Let's begin with the starting design, an antibody Fv modelled against bacteriophage lambda head decoration protein D, where it sits mostly on surface loops. Every structure and outcome here comes from computation, and none has been measured.

The target sequence: MEGIAQTRTEYGSGNRRWLGDLHGLNSTEGGTLNGALFPAGTFPDGLVRSGTDLGRVTASGLLGPYDNAATDGRQTCVGHLVSDQVVTATSRNDAALLNHGAVVRTYLPTGSGHDAAAEADLPGIRYRNA

The starting design: VH: QVQLQESGPGLVAPSQSLSITCTVSGFSPTRYRDNWVRQPPGKGLEWLGMIYYTGDTGYNSALKSRLSISKDNSKSQVFLKMNSLHTDDTARYYCARVEKGKMQYWGQGTTLTVSS VL: DIVLTQSPASLSASVGETVTITCRASGNIYNMLAWYQQKQGKSPQLLVYYADKLADGVPSRFSGSGSGTQYSLKINSLQPDDFGSYYCQHDGDNTATFGGGTKLEIK

I'll mark antibody residues HC for heavy chain and LC for light chain, numbered sequentially along each. Residues without a chain label belong to the target.

HC Lys100 forms a salt bridge with Asp121 and hydrogen bonds to the backbones of Asn68, Gln75 and Ala117. HC Arg33 bonds to Thr71 and the Ala69 backbone, while HC Tyr53 rests against Ala69. LC Tyr30 covers Thr58 and Ala59, LC Asp91 meets Thr71, and LC Asp93 lies near Asp72.

## Round 1: HC 100

We first change HC lysine 100 to asparagine, and predicted affinity is far lower. The variant finds no reliable placement on the target. Asparagine is shorter and neutral, so it probably can neither reach the same backbone carbonyls nor complement the charge of Asp121.

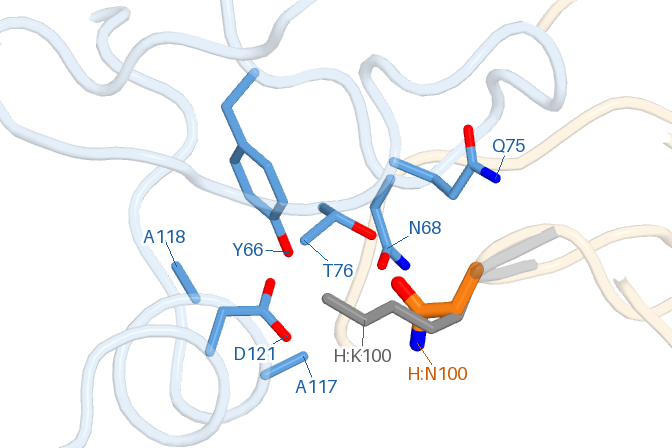
HC lysine 100 (gray) to asparagine (orange), overlaid on the earlier pose, with target residues including Asn68, Gln75 and Asp121 in blue. Each close-up shows one of several predicted models, with close polar atoms joined by dashes; the text goes by what most predictions agree on, which may be fewer bonds.

## Round 2: HC 53

Back on the starting design, HC tyrosine 53 to glutamine scores far below it. The ring lay against Ala69, and with glutamine the docking becomes uncertain. A flexible polar chain may be a poor cover for that methyl group.

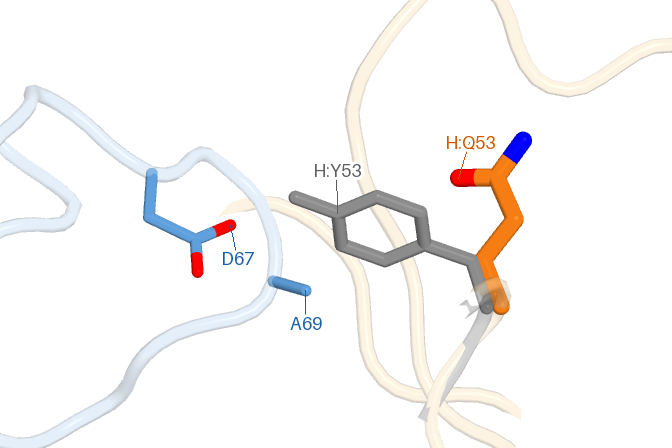
HC tyrosine 53 to glutamine, overlaid on the earlier pose beside Asp67 and Ala69.

## Round 3: LC 93

LC aspartate 93 to glutamine is predicted to bind more tightly, and becomes the running best. Aspartate held a negative charge close to Asp72. Glutamine nestles against Ala70, Thr71 and Asp72, hydrogen bonding to the backbone of the latter two. Both the relief of repulsion and the new bonds plausibly contribute.

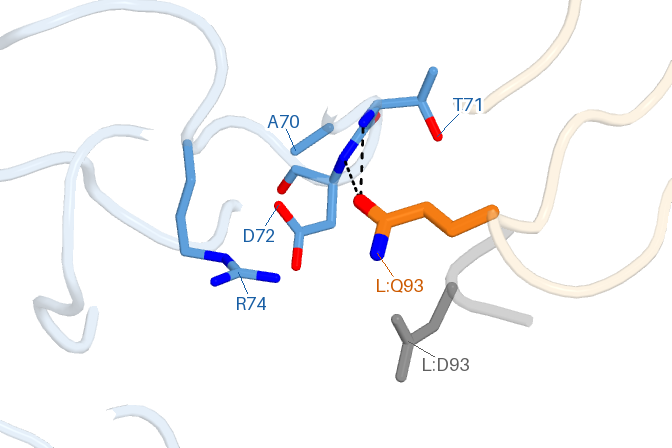
LC aspartate 93 to glutamine, with Ala70, Thr71, Asp72 and Arg74.

## Round 4: LC 30

LC tyrosine 30 to histidine scores about level with the running best. Either ring leans on Ala59, which suggests this contact has no special need for tyrosine. The tyrosine stays.

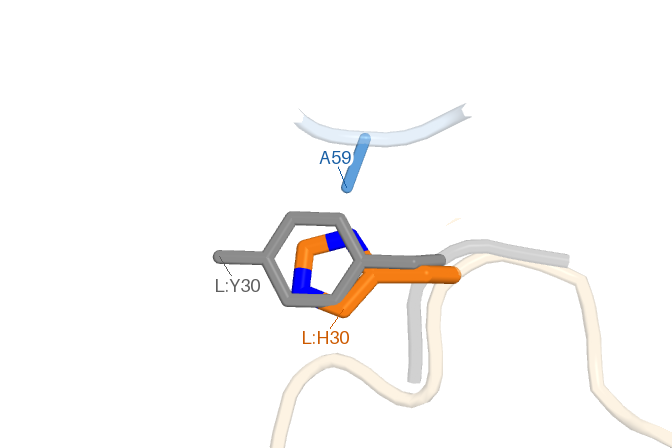
LC tyrosine 30 to histidine, next to Ala59.

## Round 5: HC 31 and 100

Now we pair HC arginine 31 to isoleucine with HC lysine 100 to tyrosine, and the result is computed to be highly unfavorable. Both original residues bonded to Asn68 through their backbones, and the variant has no dependable binding geometry. I suspect the loss of the charge facing Asp121, but we can't separate the mutations.

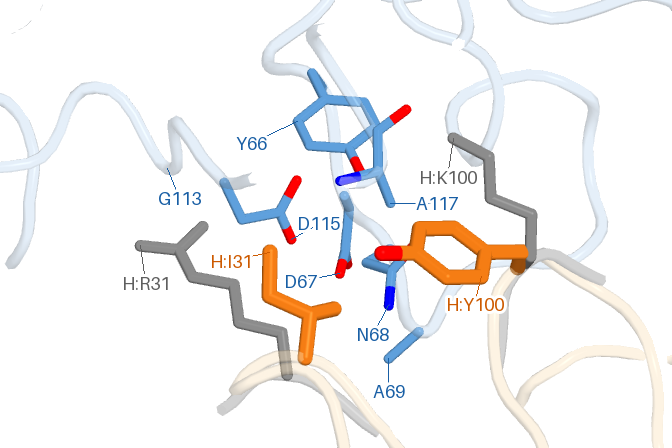
HC arginine 31 to isoleucine and HC lysine 100 to tyrosine, overlaid on the earlier pose near Asn68, Gly113 and Ala117.

## Round 6: HC 33

With HC arginine 33 to asparagine, the design is predicted to bind far more weakly. Arginine reached the backbone of Ala69. Asparagine may be too short to reach this loop, or the charge may matter; the modelled complex is too uncertain to tell us.

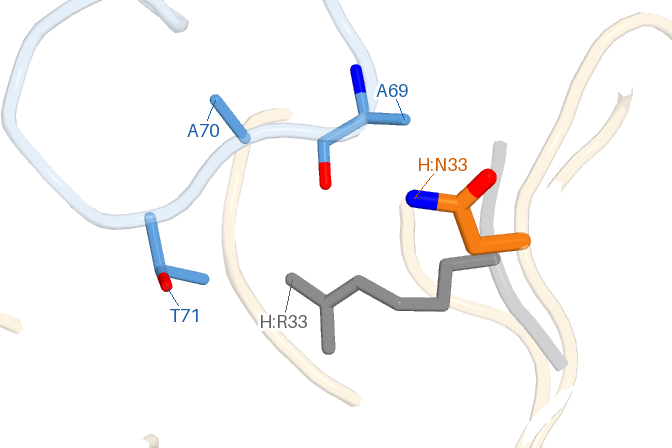
HC arginine 33 to asparagine, overlaid on the earlier pose by Ala69, Ala70 and Thr71.

## Round 7: HC 31 and 100

HC arginine 31 to tyrosine, together with HC lysine 100 to arginine, is far inferior by the score. Yet HC Tyr31 lies against Asn68 and Gly113, and HC Arg100 keeps the Asp121 salt bridge while adding a bond to Tyr66. Gone are the hydrogen bonds from HC 100 to the Ala117 backbone and from HC Glu99 to Asn68. Perhaps lysine's compact tip fits better, though the contacts hardly explain so large a drop.

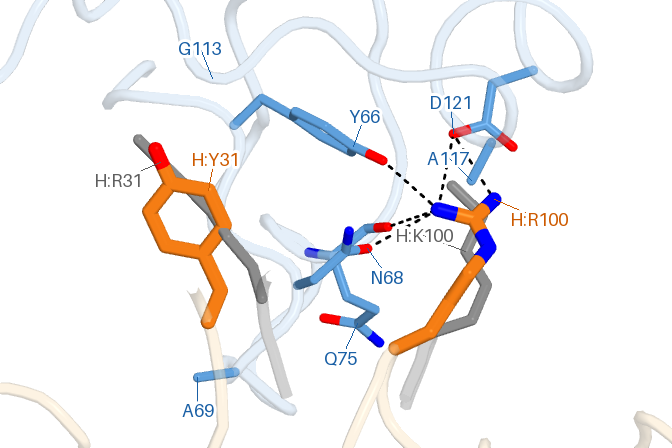
HC arginine 31 to tyrosine and HC lysine 100 to arginine, with Tyr66, Asn68, Gly113 and Asp121.

## Round 8: HC 101

Changing HC glycine 101 to serine makes predicted affinity much lower. Glycine only grazes Asn68, Ala70, Thr71 and Gln75, but with serine no convincing complex emerges. My reading is that there's no room for a side chain, or that the loop needs glycine's backbone freedom.

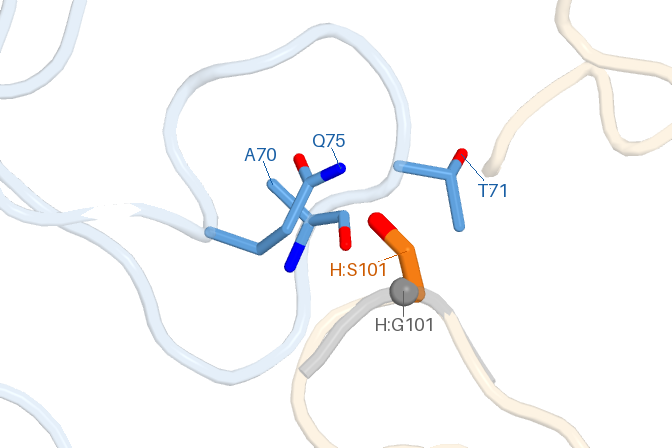
HC glycine 101 to serine, overlaid on the earlier pose among Ala70, Thr71 and Gln75.

## Round 9: HC 100 and LC 50

HC lysine 100 to valine plus LC tyrosine 50 to leucine scores far below the running best. The antibody's placement is unresolved. Valine cannot form the Asp121 salt bridge, and leucine lacks a hydroxyl to bond with Thr58, so either could be responsible.

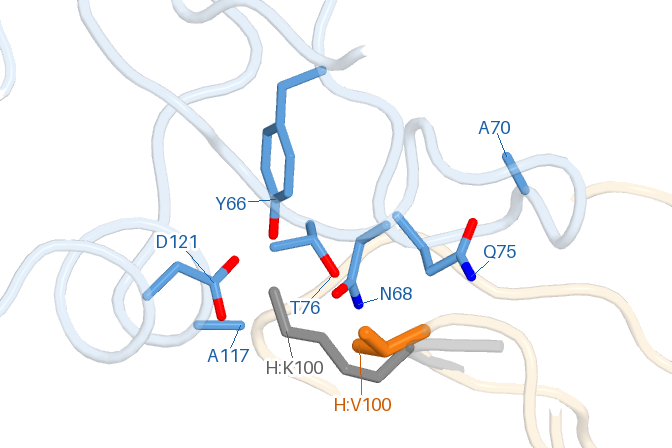
HC lysine 100 to valine, overlaid on the earlier pose near Asn68, Ala117 and Asp121.

## Round 10: HC 53 and LC 30

Next come HC tyrosine 53 to valine and LC tyrosine 30 to methionine, a pair computed to be strongly unfavorable. We remove the rings from Ala69 and Ala59 respectively, and get no trustworthy docking. Round 2 makes me suspect HC 53, without proving it.

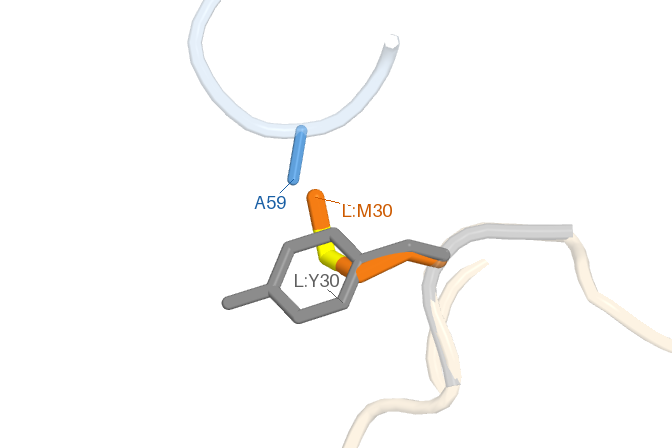
LC tyrosine 30 to methionine, overlaid on the earlier pose beside Ala59.

## Round 11: LC 91 and 93

For LC aspartate 91 to tyrosine with LC glutamine 93 to alanine, predicted affinity is far lower. LC Tyr91 still touches Thr71, but its backbone no longer bonds there. LC Ala93 makes no lasting contact, so glutamine's hold on Ala70 through Asp72 disappears, likely part of the cost.

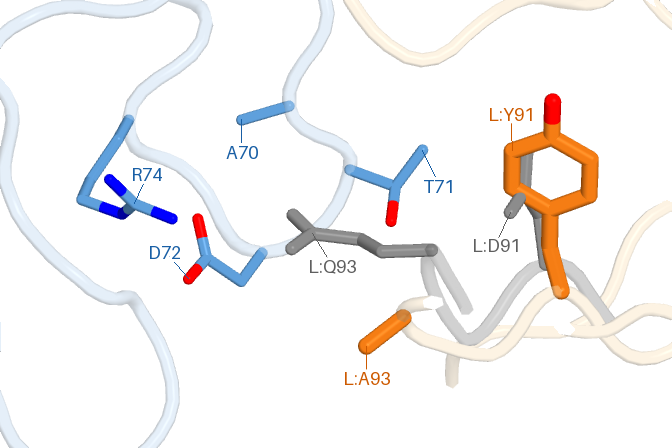
LC aspartate 91 to tyrosine and LC glutamine 93 to alanine, with Ala70, Thr71 and Asp72.

## Round 12: HC 33

HC arginine 33 to lysine is superior by the score, and joins LC Gln93 in the running best. Where arginine bonded to the Ala69 backbone, lysine lies against Thr71 and hydrogen bonds to it. HC Tyr53 gains a bond to Asp67, and HC Val98 meets Thr71. In exchange, HC Arg31 and HC Glu99 lose their bonds to Asn68, and LC Met32 leaves Thr71. The slimmer cation seems to let the interface settle differently.

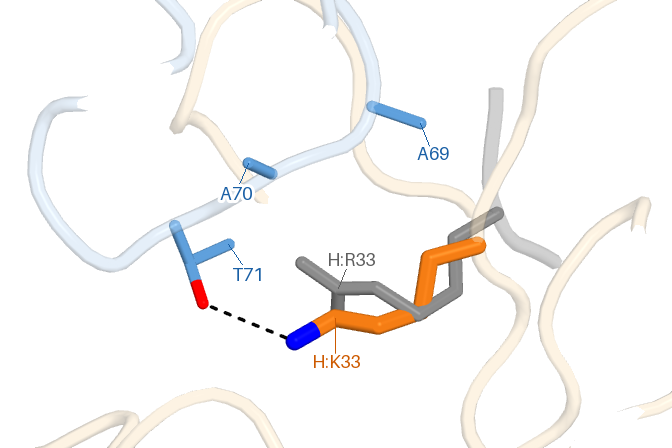
HC arginine 33 to lysine, with Ala69, Ala70 and Thr71.

## Round 13: HC 52 and LC 30

Combine HC tyrosine 52 to glycine with LC tyrosine 30 to histidine, and the design is predicted to bind more weakly. Glycine gives up the packing against Ala69 and Ala70, while histidine keeps Ala59. The Asn68 bonds return, but HC Tyr53 loses its Asp67 bond and Ala69 contact, and HC Val98 leaves Thr71. Since histidine was neutral in round 4, glycine is the likelier cause.

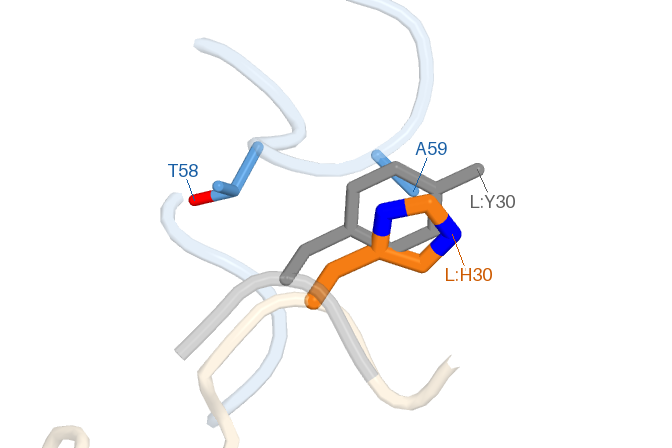
LC tyrosine 30 to histidine, with Thr58 and Ala59.

## Round 14: HC 52 and LC 93

HC tyrosine 52 to histidine with LC glutamine 93 to aspartate is far inferior by the score. Histidine trades the alanine contacts for a bond to Asp67. Aspartate bonds to Thr71 and gains a salt bridge with Arg74, but again faces negative Asp72. HC Lys33 and HC Tyr53 also lose their hydrogen bonds. The new polar contacts apparently can't offset all that.

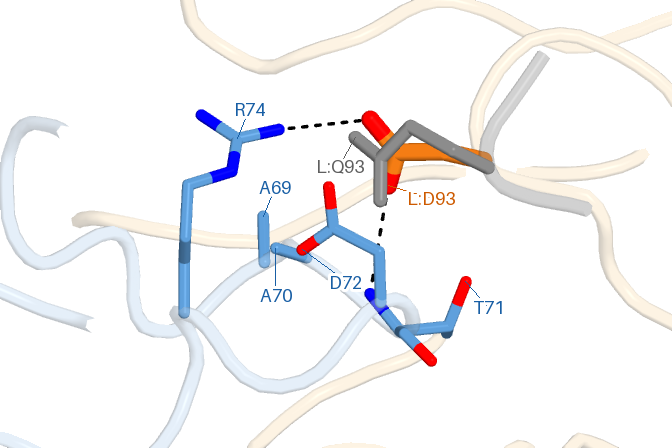
LC glutamine 93 to aspartate, with Thr71, Asp72 and Arg74.

## Round 15: HC 32 and LC 91

HC tyrosine 32 to isoleucine and LC aspartate 91 to leucine leave predicted affinity about unchanged, and neither is kept. Either residue at HC 32 just brushes Ala69. Leucine stays against Thr71 without aspartate's hydrogen bond, and a new bond from the LC Gly92 backbone to Thr71 may compensate.

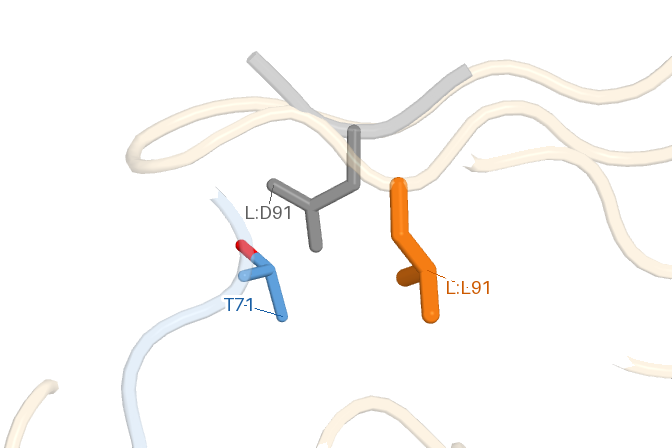
LC aspartate 91 to leucine, beside Thr71.

## Round 16: HC 52 and LC 92

HC tyrosine 52 to methionine with LC glycine 92 to aspartate scores above the running best, so both carry forward. Methionine keeps the Ala69 contact but drops Ala70. LC 92, previously without steady contact, now skims Asp72, a like charge. These contacts don't explain the gain, and we can't credit either mutation alone.

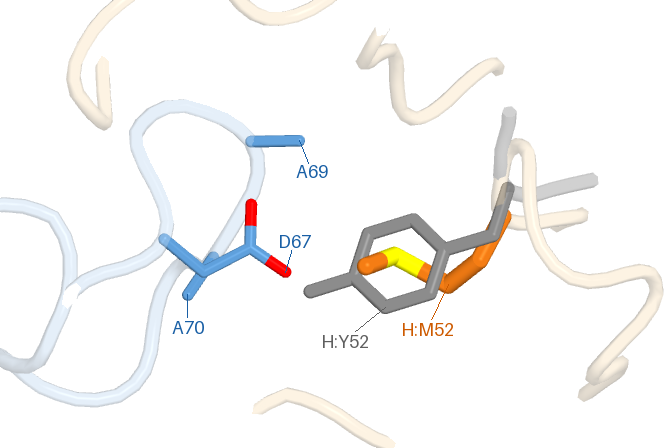
HC tyrosine 52 to methionine, with Asp67, Ala69 and Ala70.

## Round 17: HC 101

HC glycine 101 to valine is computed to be very unfavorable. As with serine, no credible bound arrangement appears. That again suggests tight space near Ala70, Thr71 and Gln75, or a loop shape that needs glycine.

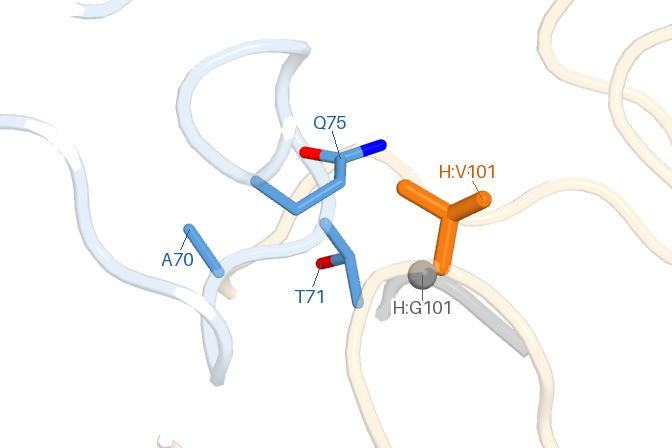
HC glycine 101 to valine, overlaid on the earlier pose among Ala70, Thr71 and Gln75.

## What the predictions favor

The overall best comes from round 16, and its predicted affinity is far higher than the starting design's, with a confidently modelled interface. It carries HC arginine 33 to lysine, HC tyrosine 52 to methionine, LC glycine 92 to aspartate and LC aspartate 93 to glutamine.

Its sequence: VH: QVQLQESGPGLVAPSQSLSITCTVSGFSPTRYKDNWVRQPPGKGLEWLGMIMYTGDTGYNSALKSRLSISKDNSKSQVFLKMNSLHTDDTARYYCARVEKGKMQYWGQGTTLTVSS VL: DIVLTQSPASLSASVGETVTITCRASGNIYNMLAWYQQKQGKSPQLLVYYADKLADGVPSRFSGSGSGTQYSLKINSLQPDDFGSYYCQHDDQNTATFGGGTKLEIK

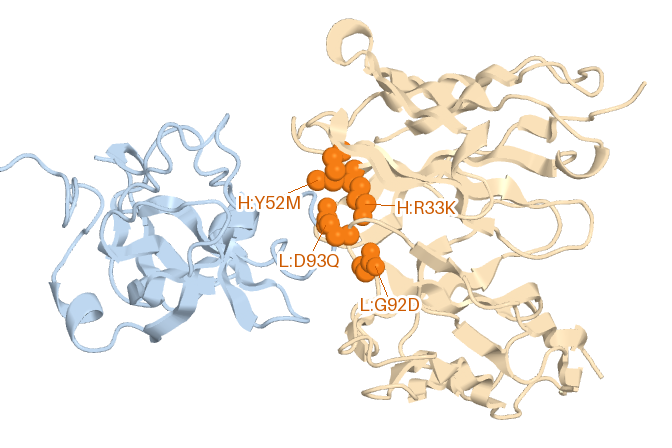
The whole final complex, target pale blue and binder pale orange, with side chains that differ from the start as orange spheres.

So what does this target want? The predictions favor a binder that grips the loop from Asp67 to Asp72 and reaches across to Asp121. That means lysine at HC 100, for the salt bridge and backbone bonds, with glycine beside it at HC 101. Around Thr71 they favor long hydrogen bond donors: lysine at HC 33 and neutral glutamine at LC 93. Over Ala69 they favor tyrosine at HC 53 and a sizeable nonpolar surface, such as methionine, at HC 52. LC 30, LC 91 and HC 32 appear to tolerate some substitutions.

The predictions argue against replacing HC Lys100 or HC Tyr53, adding a side chain at HC 101, shortening HC 33 to asparagine, or facing Asp72 with aspartate at LC 93. That last caution is specific to the position, since the best design carries an aspartate right next door.